The target is the Peptidase S24/S26A/S26B/S26C domain-containing protein from Vibrio.

Target sequence: MNDLEAFAKITNTDLLWIITGQNYTQANWLTPNQSIEICRDNSMTPTFTELTPVIIETIKTEQPIHNGVYCIGVTQGIAFRRLQWDEERQGFWLRCDNLHFEPQFSQAPNVIGKVVGAVMPVL

Starting nanobody, numbered sequentially along the chain: QVQLVESGGGLVQAGGSLRLSCGASGTIFTPNAMGWYRQASGKQRELVASINNLGRTNYADSVKGRFTISRDNAKNTVYLQMNSLKPEDTAVYYCKAEDFSPYEIYEYWGQGTQVTVSS

Modelled complex:
């Protein structure tokens, strides 16, 4: 098992400790409707990379969805996508910032929360 | 094999109401999103209402305040309550379901049910 496969079996809380040395679920600057999810693929490179802790703000069902980066629900997990409204088709393009991924389209994306920040290493 | 079956269409007088339902048969799954589309004769198919599995709804402007979408995730069934019907609402109504994988969205469509609103 390589180092990346070992990290894939680690919970979000464990990864946050490994990456940052802190428990972000106890961070005093997160509001009650904010949480951290780990980006577990390269679909949003270069905006944020694999294993980047991403801060999301939960979107209530009555809140409008504007253009931006969102955490969406997928079968057996989550994904991060850049949502872009298409007035003609009356729905959203779901784009990966990594251009090797093809965009998808949905009029009813399963939006969990809006990305409001990320914990990025400085190199 | 997943099939969507619409019911509840028919003929109704202007100002009346109908309730459409759409259920999945065959392989059991919980779609991430379900919705209703309509196509009037000679026109393009348009979104009427959609609802995701977290309860977020979206409505076409032409039906806001008159139509209500709801779903029962345990039964994989979506409903459209249509009130204050107008002749302009006459169309074939289609049920749609979407299932999101990480890299692909699978779409499923029903065969449609006719709604006719007489003046």
């Amino acid at each position: 098992m390589n180092d990346l496969e070992a990290f894939a079996k680690i919970t979000n809380t464990d990864l946050l400790w490994i990456i940052t040395g802190q428990n972000y679920t106890q961070a005093n600057w997160l509001t009650p409707n904010q949480s951290i999810e780990i980006c577990r693929d390269n679909s949003m490179t270069p905006t944020f990379t694999e294993l980047t802790p991403v801060i999301i703000e939960t979107i209530k069902t009555e809140q409008p969805i504007h253009n931006g980066v969102y955490c969406i629900g997928v079968t057996q997990g989550i994904a991060f996508r850049r949502l872009q409204w298409d007035e003609e088709r009356q729905g959203f393009w779901l784009r990966c910032d990594n251009l090797h991924f093809e965009p998808q389209f949905s009029q009813a994306p399963n939006v969990i929360g809006k990305v409001v920040g990320a914990v990025m290493p400085v190199l | 094999q997943v099939q969507l079956v619409e019911s509840g269409g028919g003929l109704v007088q202007a100002g009346g109401s109908l309730r459409l339902s759409c259920g999945a048969s065959g392989t059991i799954f919980t779609p991430n999103a379900m919705g209703w589309y309509r196509q009037a004769s000679g026109k393009q198919r348009e979104l009427v209402a959609s609802i995701n599995n977290l309860g977020r709804t979206n409505y076409a402007d032409s039906v806001k305040g008159r139509f209500t979408i709801s779903r029962d995730n345990a039964k994989n069934t979506v409903y459209l309550q249509m009130n204050s019907l107008k002749p302009e609402d006459t169309a074939v109504y289609y049920c749609k379901a979407e299932d999101f994988s990480p890299y692909e969205i699978y779409e499923y469509w029903g065969q449609g049910t006719q709604v006719t609103v007489s003046s």

All structures and binding effects described here are predicted by computation, not measured.

The first mutant carries D99I in the nanobody's CDR3, where Asp99 hydrogen-bonds to target Thr75. Predicted affinity rises, and this design becomes the parent for further changes. Ile99 only grazes Thr75, but binder Phe29 now rests against it and binder Asn32 against target Asn110. The gain may come from how these neighbours settle.

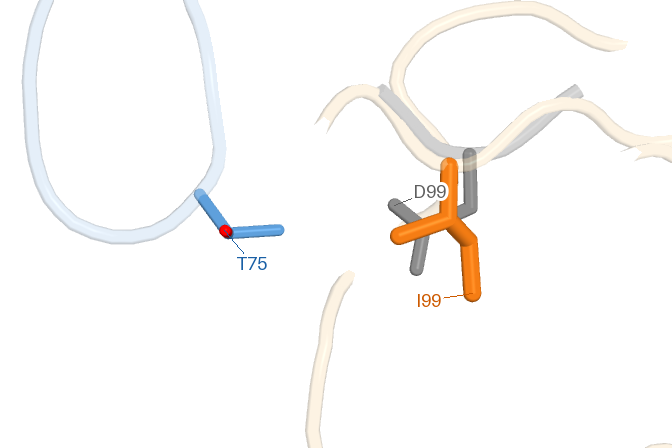
D99I beside Thr75, with the old side chain gray, the new one orange and target residues blue. Only one of the repeated predictions is pictured each time, with dashes for its possible hydrogen bonds; the description keeps to bonds found in a majority of the models.

Y103A replaces a CDR3 tyrosine that hydrogen-bonds to target Asp41, lies against Phe101 and bonds through its backbone to Gln104. The mutant is expected to be a much weaker binder and is dropped. It has no reliable modelled pose, perhaps because alanine offers neither a ring nor a hydroxyl.

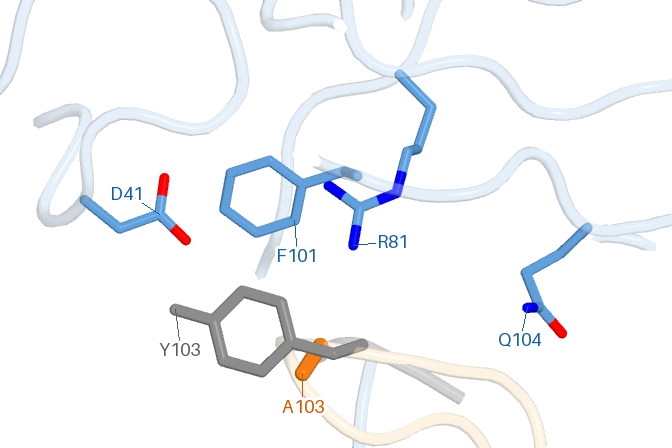
Y103A with target Asp41, Arg81, Phe101 and Gln104.

Also in CDR3, F100D changes a residue that contacts target Ile72, Val74, Pro109 and Asn110 and shares a main-chain hydrogen bond with Thr75. Predicted affinity rises, giving a new parent. Asp100 keeps only the main-chain bond, and binder Leu54 leaves target Ile112. However, binder Asn32, Asn52 and Asn53 gain contacts with target Gly73, Ala108 and Asn110, respectively. Removing the bulky ring may let CDR1 and CDR2 sit closer.

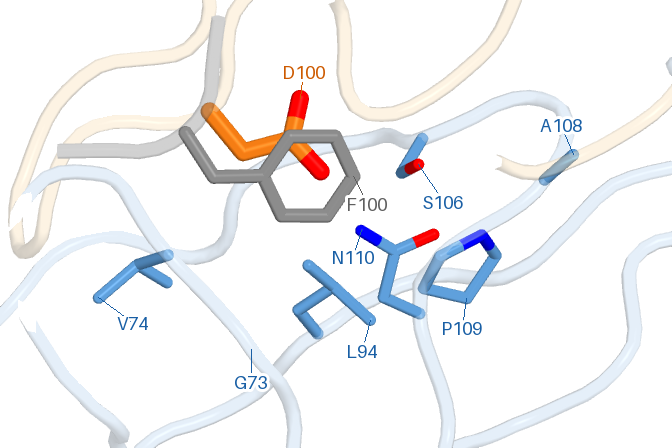
F100D near target Val74, Pro109 and Asn110.

R56N alters CDR2, where Arg56 hydrogen-bonds to the backbone of target Lys60, Thr61 and Gln63 and lies along Thr61 and Ile65. A much weaker binder is expected, so the parent stays. Asn56 makes no lasting contact, and binder Glu98 loses its packing against target Gln107. Asparagine is probably too short to reach this loop.

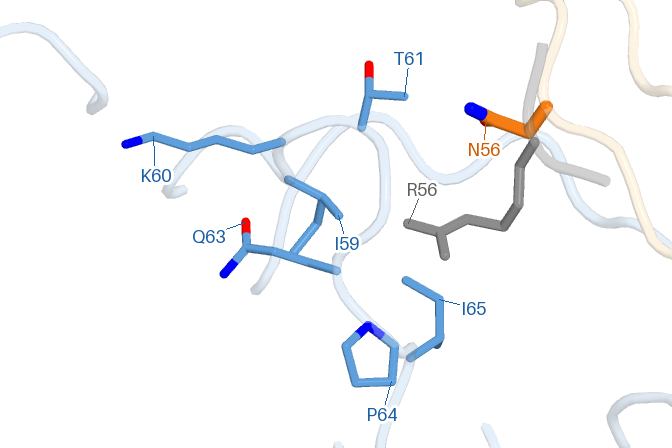
R56N at the target loop containing Lys60, Thr61, Gln63 and Ile65.

D100K reverses the charge of binder Asp100, whose contact is the main-chain bond to target Thr75. Predicted affinity falls steeply, and the change is discarded. No dependable pose emerges; lysine's length, its positive charge or both may suit the site poorly.

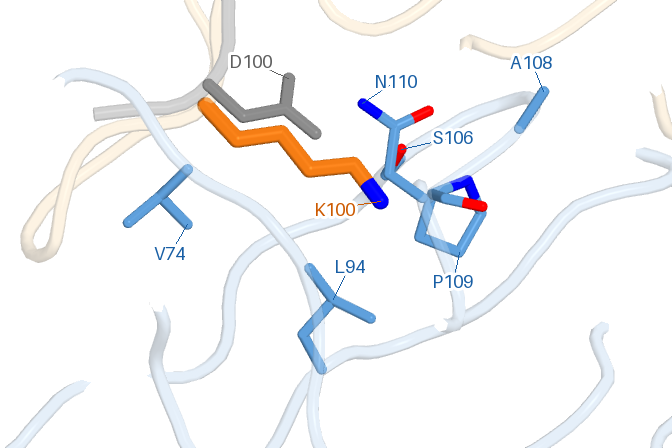
D100K overlaid on the parent's pose, near target Val74, Ser106 and Asn110.

P102T and Y103I are made together in CDR3. Pro102 touches target Val74 and bonds through its backbone to Arg81, while Tyr103 engages Asp41 and Phe101. This mutant is expected to bind far more weakly, and neither change is kept. Its pose is uncertain. Losing the tyrosine could be enough, as with Y103A, but the effects cannot be separated.

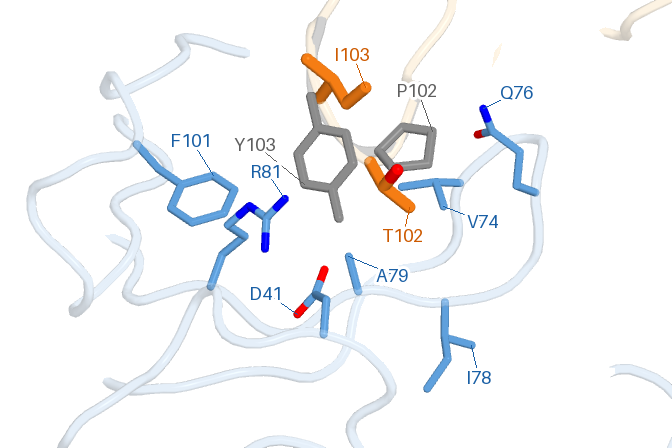
P102T and Y103I with target Asp41, Val74, Arg81 and Phe101.

Another mutant pairs F29I in CDR1 with I105H in CDR3. Phe29 rests on target Thr75, and Ile105 on Gln104 and Ser106. Predicted affinity falls sharply, leaving the parent in place. With no trustworthy pose, contacts cannot explain the loss, and either change could be responsible.

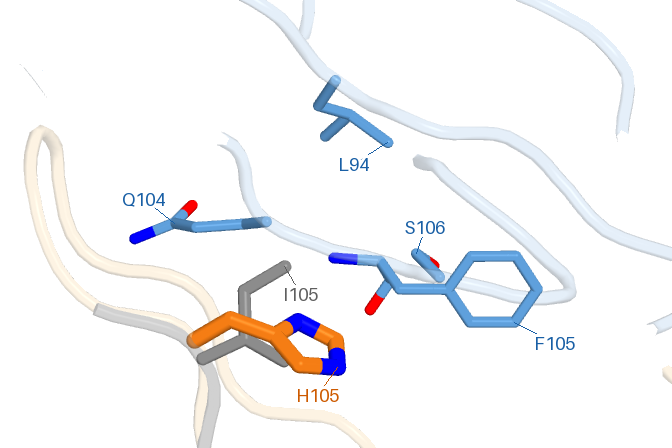
I105H near target Gln104, Phe105 and Ser106.

In CDR2, N53H replaces an asparagine that hydrogen-bonds to target Asn110 through both backbone and side chain. The result is expected to be a weaker binder and is set aside. His53 retains only the backbone bond, although binder Pro102 gains contact with target Gln76. The larger ring probably cannot align its polar atoms with Asn110.

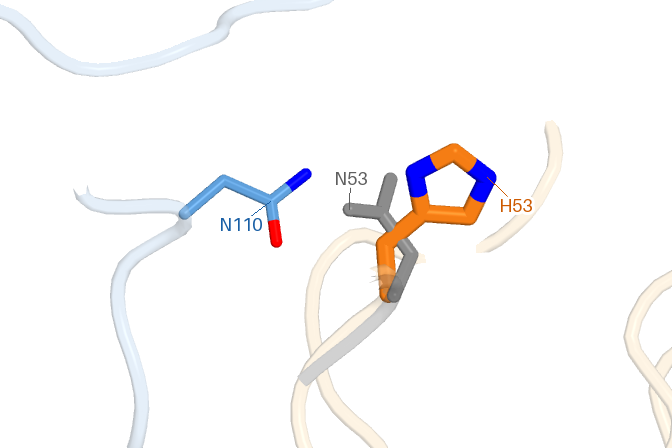
N53H beside target Asn110.

D100E lengthens the acidic side chain of the binder residue whose main chain bonds to target Thr75. Predicted affinity falls, so aspartate stays. Glu100 preserves that bond and adds packing against Val74, so the contacts do not explain the loss. Since the charge is unchanged, the site seems to prefer a short side chain.

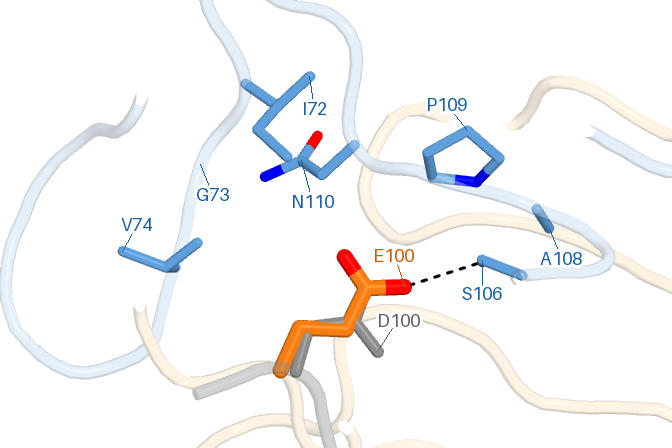
D100E among target Ile72, Val74, Pro109 and Asn110.

L54Y changes the CDR2 leucine lying against target Asn110. The mutant is expected to be a weaker binder and does not replace the parent. Tyr54 also lies against Asn110, and binder Asn58 gains a bond to the backbone of target Gln90. Nothing in these contacts accounts for the decline.

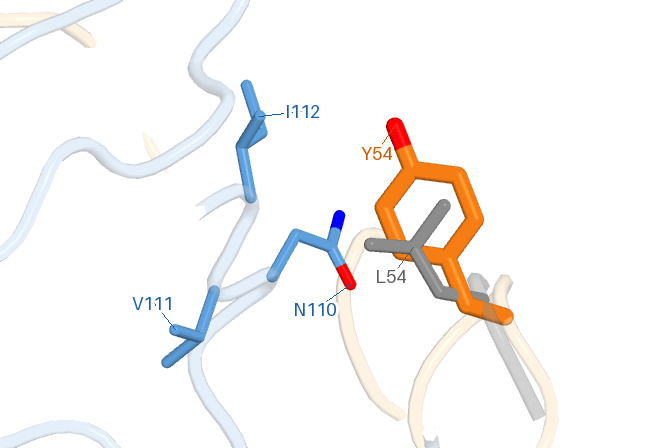
L54Y with target Asn110, Val111 and Ile112.

Next, L54Y is combined with P102R. In the parent, Leu54 touches target Asn110, while Pro102 touches Val74 and bonds through its backbone to Arg81. Predicted affinity rises, and both changes are carried forward. Tyr54 adds a backbone bond to target Thr61. Arg102 keeps the Arg81 bond, forms a salt bridge with Asp41 and bonds to the backbone of Ile78. Binder Asn32 loses its bond to target Gly73, and Asn53 its side-chain bond to Asn110. Because L54Y alone is unfavorable, P102R appears to bring the gain in this pairing, whether through arginine's contacts or the removal of a rigid proline.

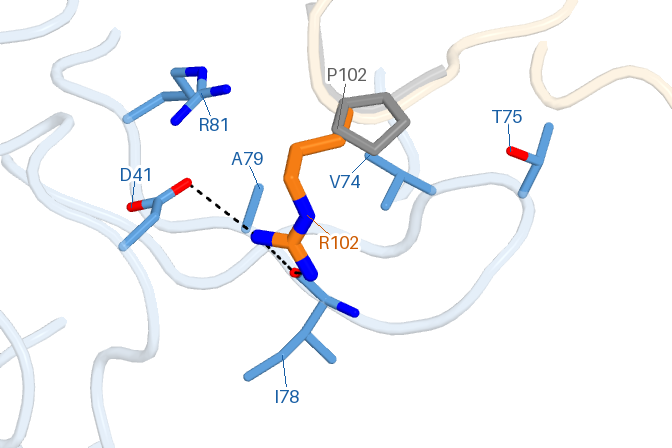
P102R with target Asp41, Val74, Ile78 and Arg81.

N53S shortens binder Asn53, which now bonds to target Asn110 only through its backbone. This mutant is expected to be a stronger binder and becomes the parent. Ser53 restores a side-chain bond to Asn110, binder Asn32 bonds to target Ser106, and Asp100 and Arg102 both meet target Val74. A small hydroxyl side chain apparently fits here more easily than asparagine or histidine.

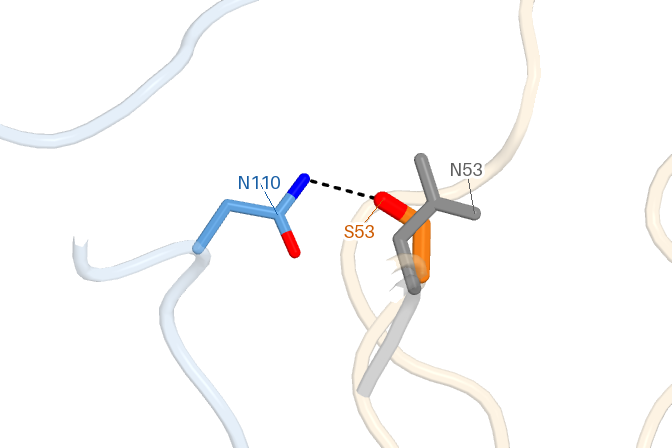
N53S next to target Asn110.

S101Q changes a CDR3 serine that only brushes target Val74 and Thr75. Predicted affinity is essentially unchanged, and serine is retained. Gln101 just skims Thr75, while binder Ile105 loses contact with target Ser106. Neither side chain seems to contribute much.

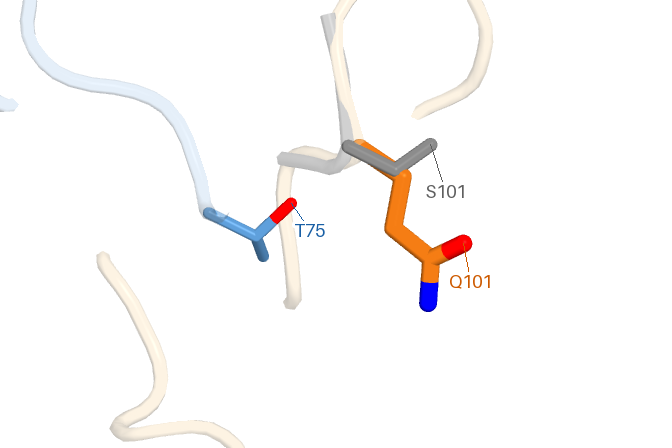
S101Q beside target Thr75.

R56G removes the CDR2 side chain that bonds to the backbone of target Lys60, Thr61 and Gln63 and touches Ile65. Predicted affinity falls a long way, so arginine stays. Gly56 has no stable contact, and binder Asn32, Tyr37 and Asn52 lose interactions with target Ser106, Gln107 and Pro109, respectively. Binder Tyr54 and Asp100 gain contacts with target Thr61 and Ser106, apparently without compensating. Together with R56N, this suggests that arginine's reach and hydrogen-bond donors anchor CDR2.

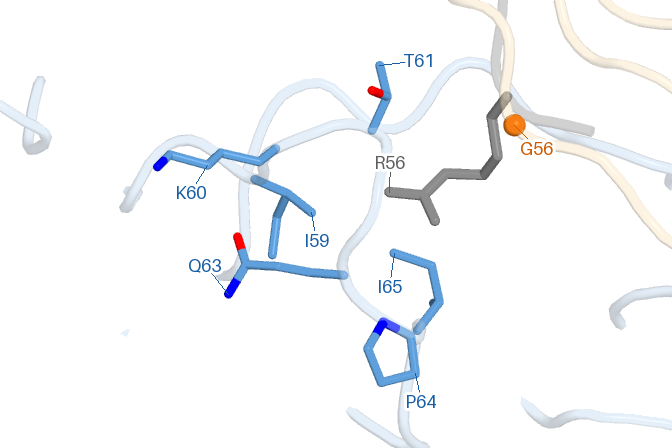
R56G with target Lys60, Thr61, Gln63 and Ile65.

R102G removes the side chain of binder Arg102, which in this parent touches target Val74 and bonds to the backbone of Gln76 and Ile78. The mutant is expected to bind about as well, and the parent is kept. Gly102 retains the backbone bond to target Arg81, while binder Tyr103 loses its contacts with Asp41 and Phe101. Arginine's side chain thus looks dispensable, and the earlier gain may owe more to replacing proline. Why the loss of Tyr103's contacts is tolerated here is unclear.

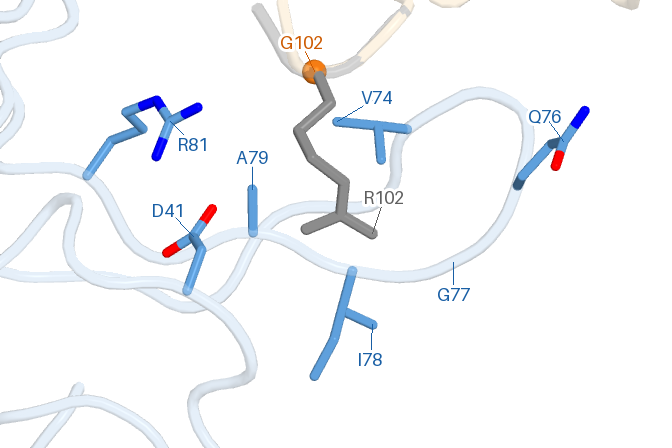
R102G near target Val74, Gln76, Ile78 and Arg81.

The best design carries N53S, L54Y, D99I, F100D and P102R. It has a confidently modelled interface and is expected to be a much stronger binder than the starting nanobody.

Final sequence: QVQLVESGGGLVQAGGSLRLSCGASGTIFTPNAMGWYRQASGKQRELVASINSYGRTNYADSVKGRFTISRDNAKNTVYLQMNSLKPEDTAVYYCKAEIDSRYEIYEYWGQGTQVTVSS

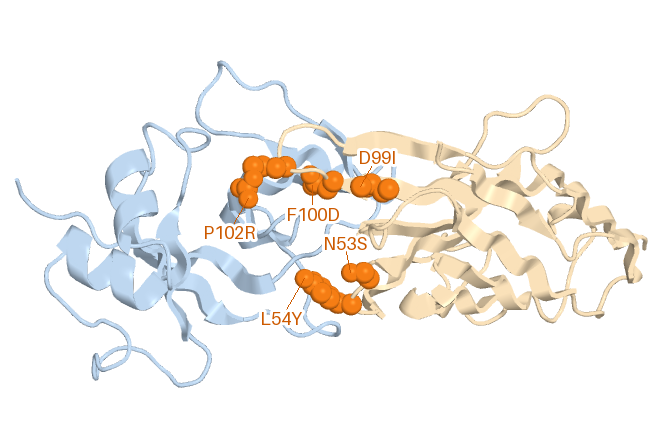
The final complex, with the target pale blue, the binder pale orange and the changed side chains as orange spheres.

For this target, the predictions favor arginine at binder position 56, reaching the backbone of the target's Lys60 to Gln63 loop, and tyrosine at 103, facing Asp41 and Phe101. They favor a small hydrogen-bonding residue at 53 against target Asn110, isoleucine over aspartate at 99, and a short aspartate at 100, whose main chain pairs with target Thr75. Binder positions 101 and 102 are more permissive, with arginine or glycine at 102 preserving the backbone bond to target Arg81. Binder Asn32, Tyr37, Asn52 and Glu98 also hold the target's Ser106 to Asn110 stretch, although no alternatives are tested there.

The predictions argue against short side chains at binder position 56, long or bulky ones at 100, histidine at 53, replacing Tyr103, and combining F29I with I105H. Tyrosine at 54 is supported only alongside the change at 102.